# Tuning a minibinder against a DUF4440 protein

The target is a DUF4440 domain-containing protein from Actinomycetes. Its binding site lies mostly on β-strands and their adjoining loops, and mixes small hydrophobic side chains with polar and charged ones.

Target sequence: MSEPEARAEVERQHRVLEGWLSGSLPRTAFGEFADAHEPEFTLVGADGVVLGREELLAAVERGYGAAPDLRIAVSEVRLVAEAGPVLVVTFLERHEGAGGRARRATAVLVRAPGGGLRWRHLQETWVAGQRWNTA

Starting binder, 88 residues: MKTVEEKLKEHALRMLEAGEKLGDFLVEATGDPEIKKQAKKEFIKYAFIDVKAELTEEEFEKLFDRALREVAEENGLDIEEVKKLFEE

Structure prediction before any mutation:
């Protein structure tokens, strides 16, 4: 079953991002984040920004240690489509210690020839976890 | 501070810009056009949840239609082709 594998990669990526932004990982660990992204990777961000791979990596690299209290919690990981080397997954991402906001994310992951899953596309939308209704 | 309508236009435009290449990739990588349809459905499902929380369904439909028309005009695109990207 591919869902546990997808969950593991989503969790791995966010654990690395948390460690990078909090400063708990050494700077030599940047490749653990960076190398998981396909050359044509794109992000459609919750704040209305589209970033390619290099733009994302530059922004993340500049952010080393900028959020020392950050915790990133991933939940509700679900495999919603799969064909050949392609997996489409959705999950909930919460940044704690940075205002407690959550995002609903949908990603396209691709199996790498050498094993593992690489990120091809990510779309994020703010979750209405605010004080109004949930409809 | 962005208005609801500004959020709709920006998100719609970004999905258009990224979606064509992603769609082509999905079919090429799998040989299966169904994966493109399935992924599109999932991306659309969550694309506007923040905006939809602020609007009735009727309000959303009216504002979204206007946003797509403006995006199409501003980018020299056929409105019917733009609408196809967002059909489930």
């Amino acid at each position: 079953m591919s869902e546990p594998e997808a969950r593991a990669e989503v969790e791995r990526q966010h654990r690395v991002l948390e460690g990078w932004l909090s400063g708990s990982l050494p700077r030599t660990a940047f490749g653990e984040f960076a190398d998981a992204h396909e050359p044509e990777f794109t992000l459609v961000g919750a704040d209305g920004v589209v970033l390619g791979r290099e733009e994302l990596l530059a922004a993340v690299e500049r952010g080393y240690g900028a959020a020392p209290d950050l915790r990133i919690a991933v939940s509700e990981v679900r495999l919603v489509a799969e064909a050949g080397p392609v997996l489409v997954v959705t999950f909930l991402e919460r940044h704690e210690g940075a205002g407690g906001r959550a995002r609903r994310a949908t990603a396209v992951l691709v199996r790498a020839p050498g094993g593992g899953l690489r990120w091809r596309h990510l779309q994020e939308t703010w979750v209405a976890g605010q004080r109004w209704n949930t409809a | 501070m962005k208005t609801v309508e500004e959020k709709l236009k920006e998100h719609a435009l970004r999905m258009l810009e990224a979606g064509e290449k992603l769609g082509d990739f999905l079919v090429e990588a799998t040989g299966d056009p169904e994966i493109k349809k399935q992924a599109k459905k999932e991306f659309i499902k969550y694309a506007f949840i923040d905006v939809k929380a602020e609007l009735t369904e009727e309000e959303f439909e009216k504002l979204f239609d206007r946003a797509l028309r403006e995006v199409a005009e501003e980018n020299g695109l056929d409105i019917e082709e733009v609408k196809k990207l967002f059909e489930e």

The binder met the target through its first two helices. Nothing was measured experimentally; all structures and binding effects were computational predictions.

## 1. Lys7 and Phe25

Arginine in place of Lys7 and tryptophan in place of Phe25 yielded a binder predicted to be tighter than the starting design. Both sat in helix 1, where position 7 made no lasting target contact either way. The larger ring at 25 kept the target's Val110 and Arg120 and added Val86, although binder Leu26 lost its contacts. Broader hydrophobic coverage was the likely benefit, but tryptophan was not tested alone. Both mutations were kept.

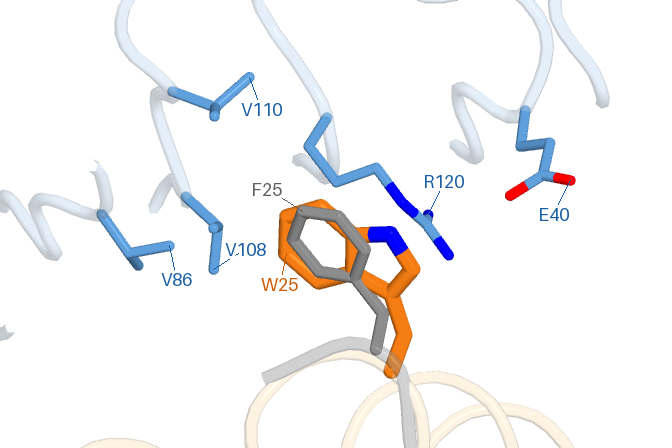
Tryptophan in place of Phe25 near target Val86, Val110 and Arg120, with the old side chain gray, the new one orange and target residues blue. The close-ups each come from a single predicted structure, whose polar contacts are dashed; the description keeps to bonds found in a majority of the models.

## 2. His11 and Ala29

Helix 1 received tyrosine in place of His11 and glutamate in place of Ala29, and predicted binding improved. Histidine had made no stable contact, whereas tyrosine lay against the target's Val44, Gly48 and Gln123 and hydrogen-bonded to Thr125 and the Glu124 backbone. Glutamate rested on target Val86, which alanine had only grazed. Longer reach may have helped at either position, and both were carried forward.

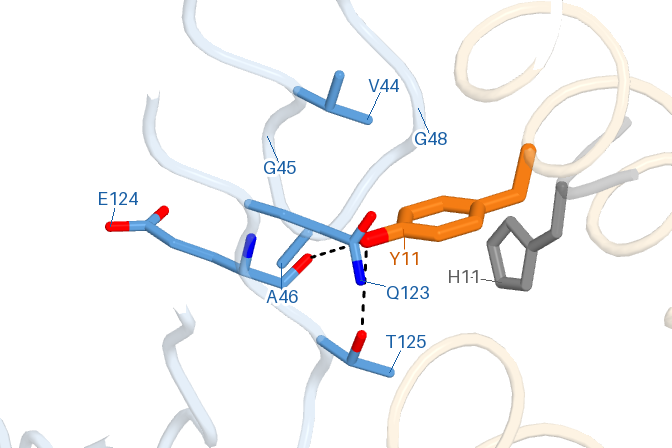
Tyrosine in place of His11, with target Val44, Gln123, Glu124 and Thr125.

## 3. Tyr11 and Phe43

Consider asparagine in place of Tyr11 with glutamine in place of Phe43. The pair badly hurt predicted binding, and no reliable complex emerged. Phe43, in helix 2, had covered the target's Thr106, Val108, His121 and Gln123. Smaller polar amides probably could not replace the two rings, though their effects were not separable.

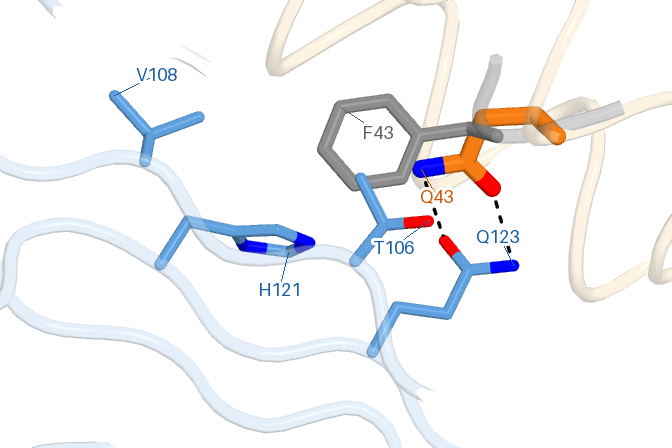
Glutamine in place of Phe43, with target Thr106, Val108, His121 and Gln123.

## 4. Leu22 and Ile49

Isoleucine in place of Leu22 with leucine in place of Ile49 was predicted to be very unfavorable. Position 22, in helix 1, kept the target's Arg120 and His121 but lost Val108. Position 49, in helix 2, gave up target Arg104, Thr125 and Val127 and merely brushed Ala128. These residues are isomers, so branching shape apparently mattered.

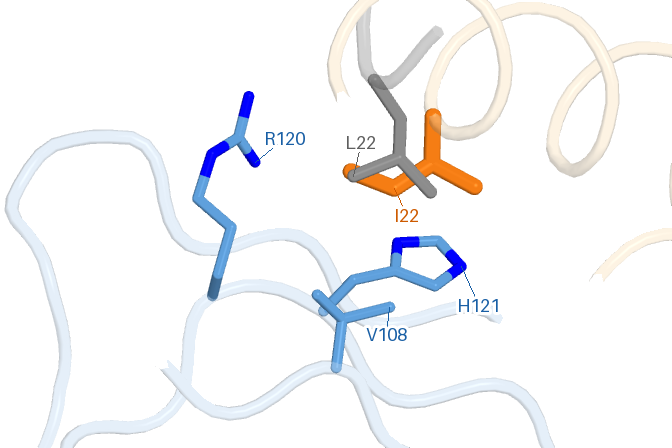
Isoleucine in place of Leu22, with target Val108, Arg120 and His121.

## 5. Met15 and Tyr46

The variant with lysine in place of Met15 and phenylalanine in place of Tyr46 was a much weaker predicted binder than the best design so far. The pose shifted. In helix 1, lysine traded contact with the target's Gln123 for a hydrogen bond to Thr125. In helix 2, phenylalanine left target Thr90 and Arg104 for Gln123, Glu124 and Thr125, losing its backbone hydrogen bond. Binder Tyr11 also shed contacts, perhaps disturbed by the nearby charge.

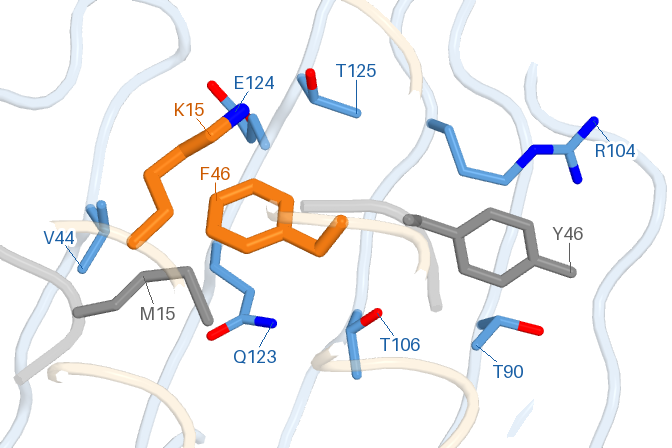
Phenylalanine in place of Tyr46 and lysine in place of Met15, with target Arg104, Gln123 and Thr125.

## 6. Trp25 and Asp50

This trial evaluated phenylalanine in place of Trp25 and alanine in place of Asp50, and the binder was predicted to be far looser, with no dependable pose. Asp50, in helix 2, had contacted the target's Thr125 and Trp126. The starting design had docked with Phe25, so I suspect truncating Asp50 contributed.

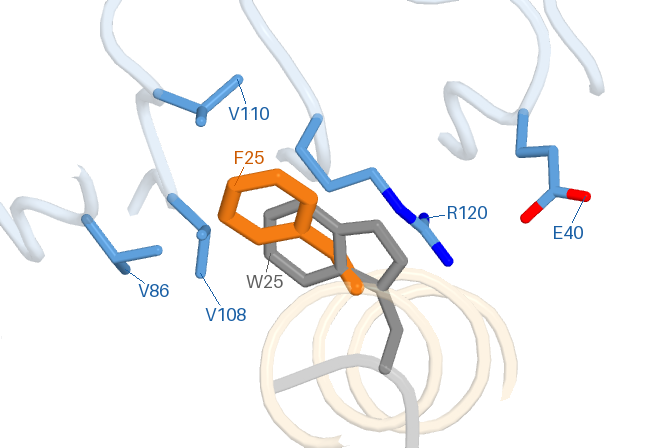
Phenylalanine in place of Trp25, overlaid on the earlier pose, with target Val86, Val110 and Arg120.

## 7. Phe43

Methionine in place of Phe43 yielded a far looser predicted binder. It retained the target's Thr106, His121 and Gln123, including the backbone hydrogen bond to Gln123, but lost Val108. This lone mutation suggested that hydrophobicity was not enough: a flexible chain filled the space less well than a flat ring.

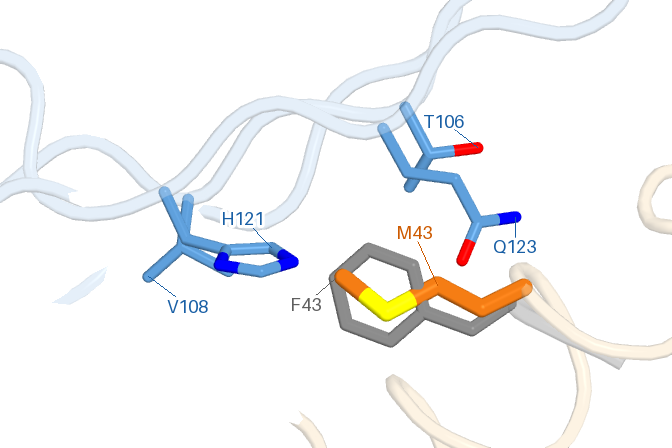
Methionine in place of Phe43, with target Thr106, Val108, His121 and Gln123.

## 8. Leu22

The change was histidine in place of Leu22, and predicted binding declined sharply. Leucine had touched the target's Val108, Arg120 and His121. The polar ring may have been a poor substitute in this particular design, but without a trustworthy pose there were no new contacts to explain the result.

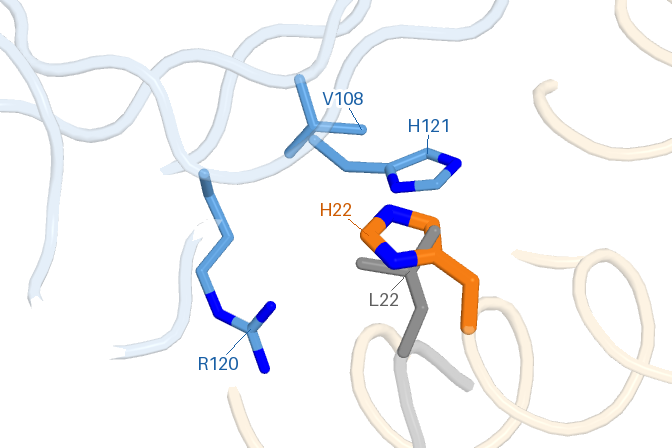
Histidine in place of Leu22, with target Val108, Arg120 and His121.

## 9. Met15 and Thr30

Take isoleucine in place of both Met15 and Thr30, in helix 1. This greatly hurt predicted binding. Ile30 added the target's Pro85 to Ala83 and Val86, but Ile15 hardly reached Gln123, and binder Tyr11 lost target Val44, Gln123 and its Glu124 hydrogen bond. The β-branched residue at 15 may have unsettled its neighbor.

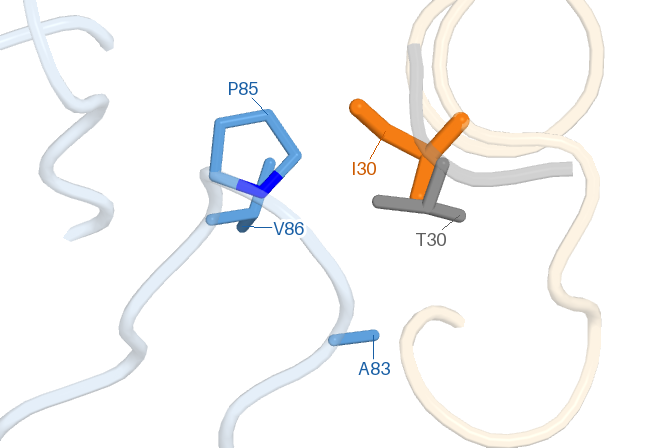
Isoleucine in place of Thr30, with target Ala83, Pro85 and Val86.

## 10. Leu22 and Ile35

Glutamate in place of Leu22 with histidine in place of Ile35 was strongly unfavorable for predicted binding. Ile35, in helix 2, had lain along the target's Ala81, Glu82 and Ala83. The binder now docked differently, with Glu22 forming a salt bridge to target Arg62 and His35 touching Ala66. Making both hydrophobic contacts polar probably destabilized the original arrangement.

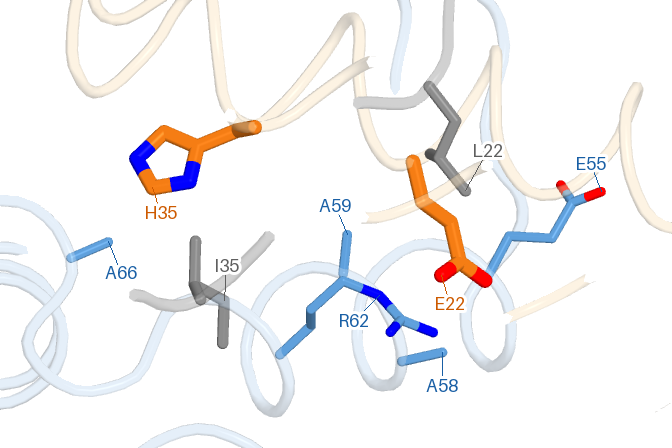
Glutamate in place of Leu22 and histidine in place of Ile35, with the old binder overlaid on the new pose near target Arg62 and Ala66.

## 11. Trp25 and Glu42

The variant with leucine in place of Trp25 and arginine in place of Glu42 was predicted to bind far more weakly, and could not be placed with confidence. Leucine offered less surface for the target's Val86, Val110 and Arg120, while arginine reversed a helix 2 charge beside target Val80. Either could have been responsible.

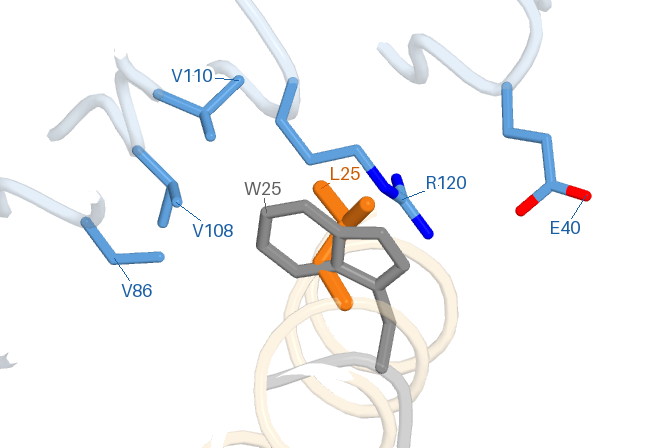
Leucine in place of Trp25, overlaid on the earlier pose, with target Val86, Val110 and Arg120.

## 12. Arg14 and Asp32

Under evaluation were tyrosine in place of Arg14 and glutamate in place of Asp32, which gave a looser predicted binder. Loop position 32 touched the target's Ala83 either way. In helix 1, Tyr14 kept target Val50, added Val44 and hydrogen-bonded to His121. However, binder Tyr11 lost its hydrogen bonds to target Glu124 and Thr125, bonding to Gln123 instead. The adjacent rings may have competed for space.

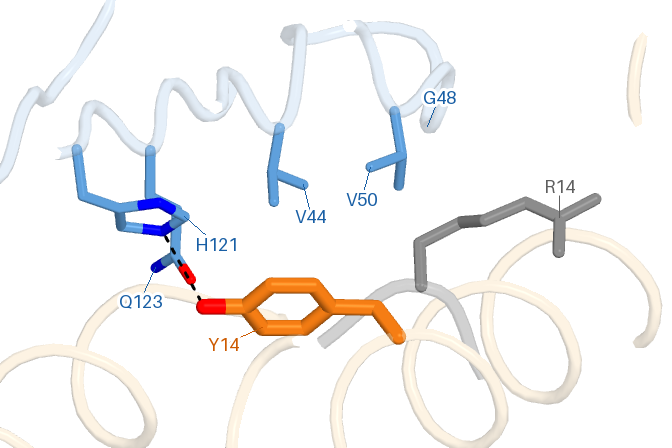
Tyrosine in place of Arg14, with target Val44, Val50 and His121.

## 13. Trp25 and Tyr46

Lysine in place of Trp25 and phenylalanine in place of Tyr46 yielded a much looser binder in the prediction. Lysine held none of tryptophan's contacts, consistent with a patch that prefers a broad ring. Phe46 kept only the target's Arg104 and again lost its backbone hydrogen bond to Thr125. That bond does not use tyrosine's hydroxyl, so any effect of removing it was presumably indirect.

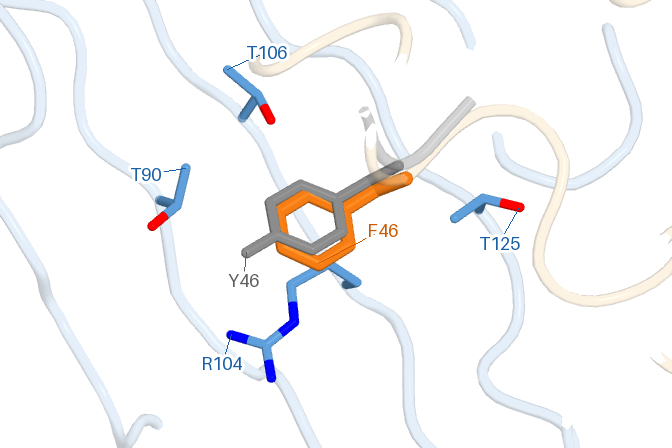
Phenylalanine in place of Tyr46, with target Thr90, Arg104 and Thr125.

## 14. Arg14

The change was glycine in place of Arg14, and predicted binding improved. Arginine had rested against the target's Val50; glycine only skimmed Val44, Gly48 and Val50, while binder Trp25 gained target Val108. Glycine usually costs helix stability, but removing bulk here may have let the helix seat better. This became the best design so far.

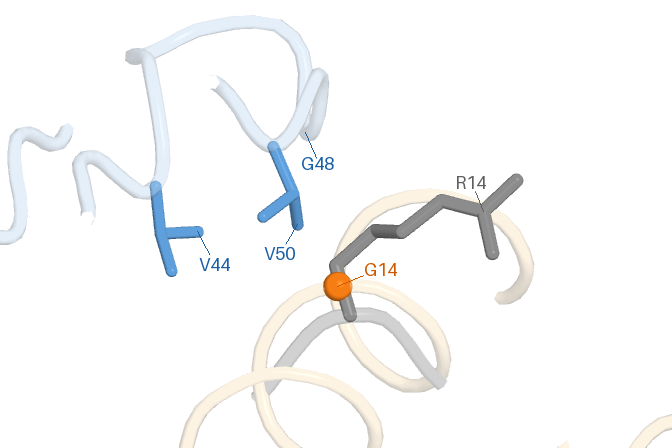
Glycine in place of Arg14, with target Val44, Gly48 and Val50.

## 15. Lys2 and Phe43

Now consider arginine in place of Lys2 and tyrosine in place of Phe43. They severely hurt predicted binding. Near the binder's N-terminus, Arg2 gained a hydrogen bond to the target's Asp47 backbone. Tyr43, however, kept only side-chain contact with target Gln123, losing Thr106, Val108, His121 and its backbone hydrogen bond. There was probably little room for the hydroxyl.

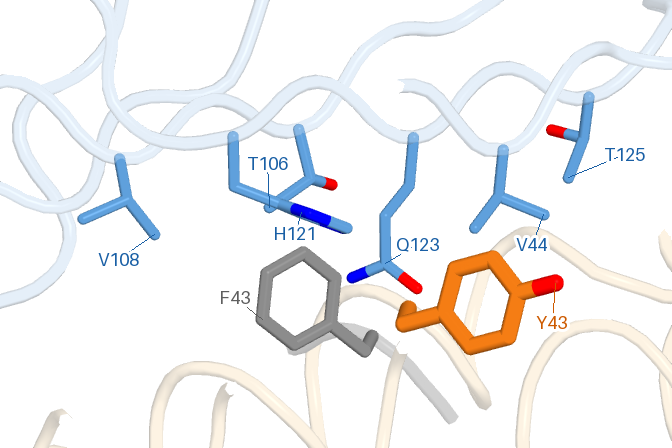
Tyrosine in place of Phe43, with target Thr106, Val108, His121 and Gln123.

## 16. Tyr11 and Leu22

Arginine in place of Tyr11 with histidine in place of Leu22 was favorable for predicted binding. Arginine gave up some packing but kept the target's Val44 and the hydrogen bonds to Glu124 and Thr125, adding one to the Gly45 backbone. Histidine lost target Val108, stayed against Arg120 and His121, and hydrogen-bonded to Thr42 and Arg120.

The same histidine had fared badly in trial 8, so context mattered. Arg11, Gly14 or both may have let it find polar partners. Both mutations were kept.

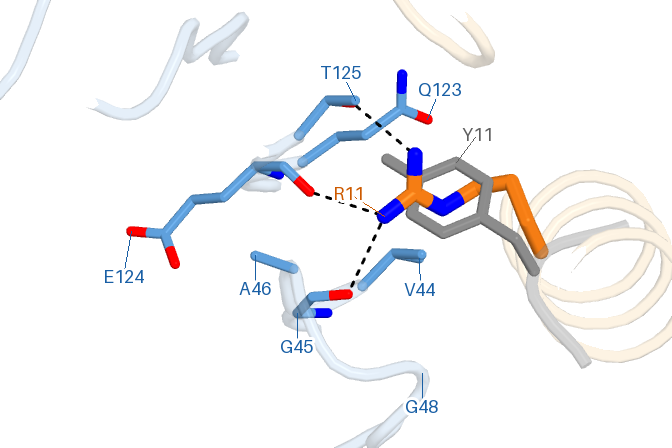
Arginine in place of Tyr11, with target Val44, Gly45, Glu124 and Thr125.

## 17. Phe43 and Asp50

The variant with isoleucine in place of Phe43 and tyrosine in place of Asp50 was a far weaker predicted binder than the best design so far, with no credible pose. Isoleucine probably could not span the target's Thr106, Val108 and His121, and tyrosine may have crowded target Thr125 and Trp126.

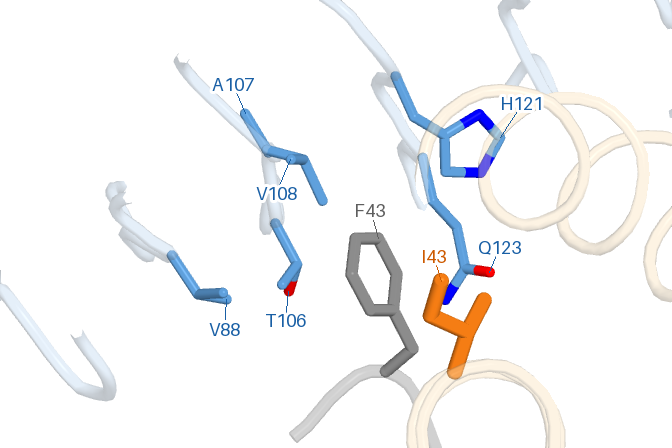
Isoleucine in place of Phe43, overlaid on the earlier pose, with target Thr106, Val108 and His121.

## 18. Met15 and Glu42

This trial tested phenylalanine in place of Met15 and serine in place of Glu42, and the binder was predicted to be much looser. Phe15 lost the target's Gln123, and Ser42 exchanged target Val80 for a hydrogen bond to Thr106. Binder Ala18 and Lys21 also lost contacts, suggesting that the rigid ring displaced helix 1.

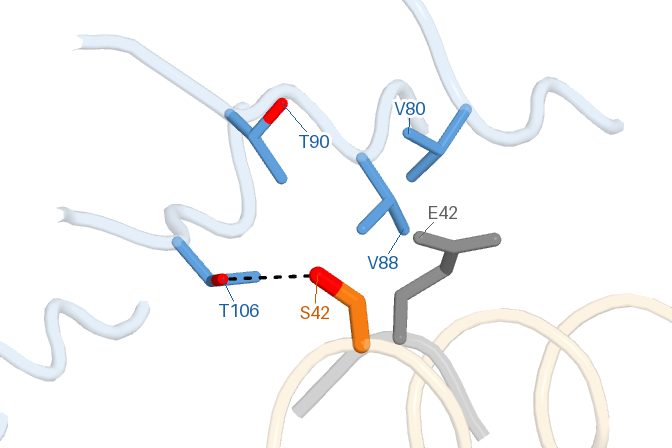
Serine in place of Glu42, with target Val80 and Thr106.

## 19. Phe43

Aspartate in place of Phe43 yielded a far looser predicted binder. It kept the target's Gln123, backbone hydrogen bond included, but lost Thr106, Ala107, Val108 and His121. A short, charged side chain presumably left this largely nonpolar patch uncovered.

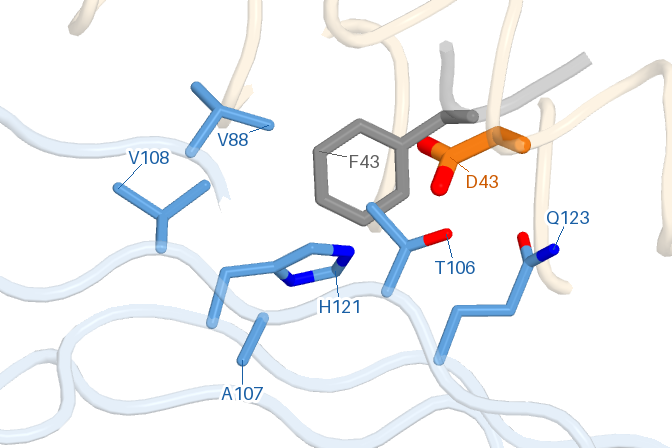
Aspartate in place of Phe43, with target Thr106, Ala107, Val108 and His121.

## What this target wants from a binder

The best design came from trial 16 and carried Arg7, Arg11, Gly14, His22, Trp25 and Glu29. It was predicted to bind far better than the start, with a confidently modelled interface.

Final sequence: MKTVEERLKERALGMLEAGEKHGDWLVEETGDPEIKKQAKKEFIKYAFIDVKAELTEEEFEKLFDRALREVAEENGLDIEEVKKLFEE

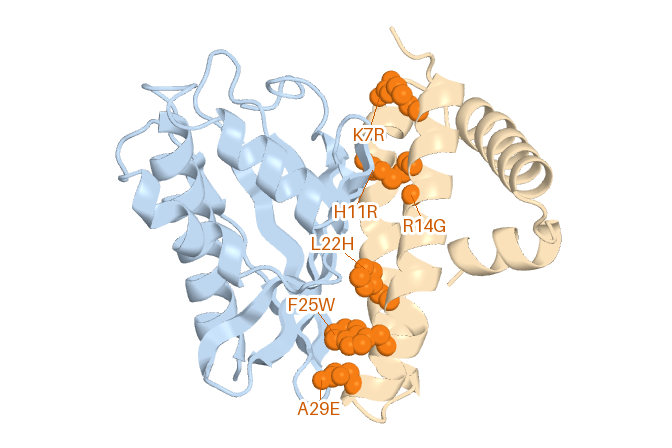
The final complex, with the target pale blue, the binder pale orange and side chains that differ from the start as orange spheres.

The predictions favored two aromatic anchors on the binder: Phe43 over the target's Thr106, Val108 and His121, and Trp25 over target Val86, Val108, Val110 and Arg120. Every replacement of Phe43 fared much worse, including methionine and aspartate tested alone.

At binder position 11, they favored a long side chain able to hydrogen-bond to target Glu124 and Thr125, with glycine nearby at 14 and flexible methionine at 15. Position 22 took leucine or, alongside Arg11 and Gly14, histidine. In helix 2, binder Phe43, Tyr46 and Ala47 made backbone hydrogen bonds to target Gln123 or Thr125. Keeping binder Ile35, Glu42, Tyr46, Ile49 and Asp50 was also favored, though these were only changed in pairs.

The predictions argued against shrinking either anchor, adding bulk at 14, or trading established packing for a new hydrogen bond without checking what the neighboring residues lost.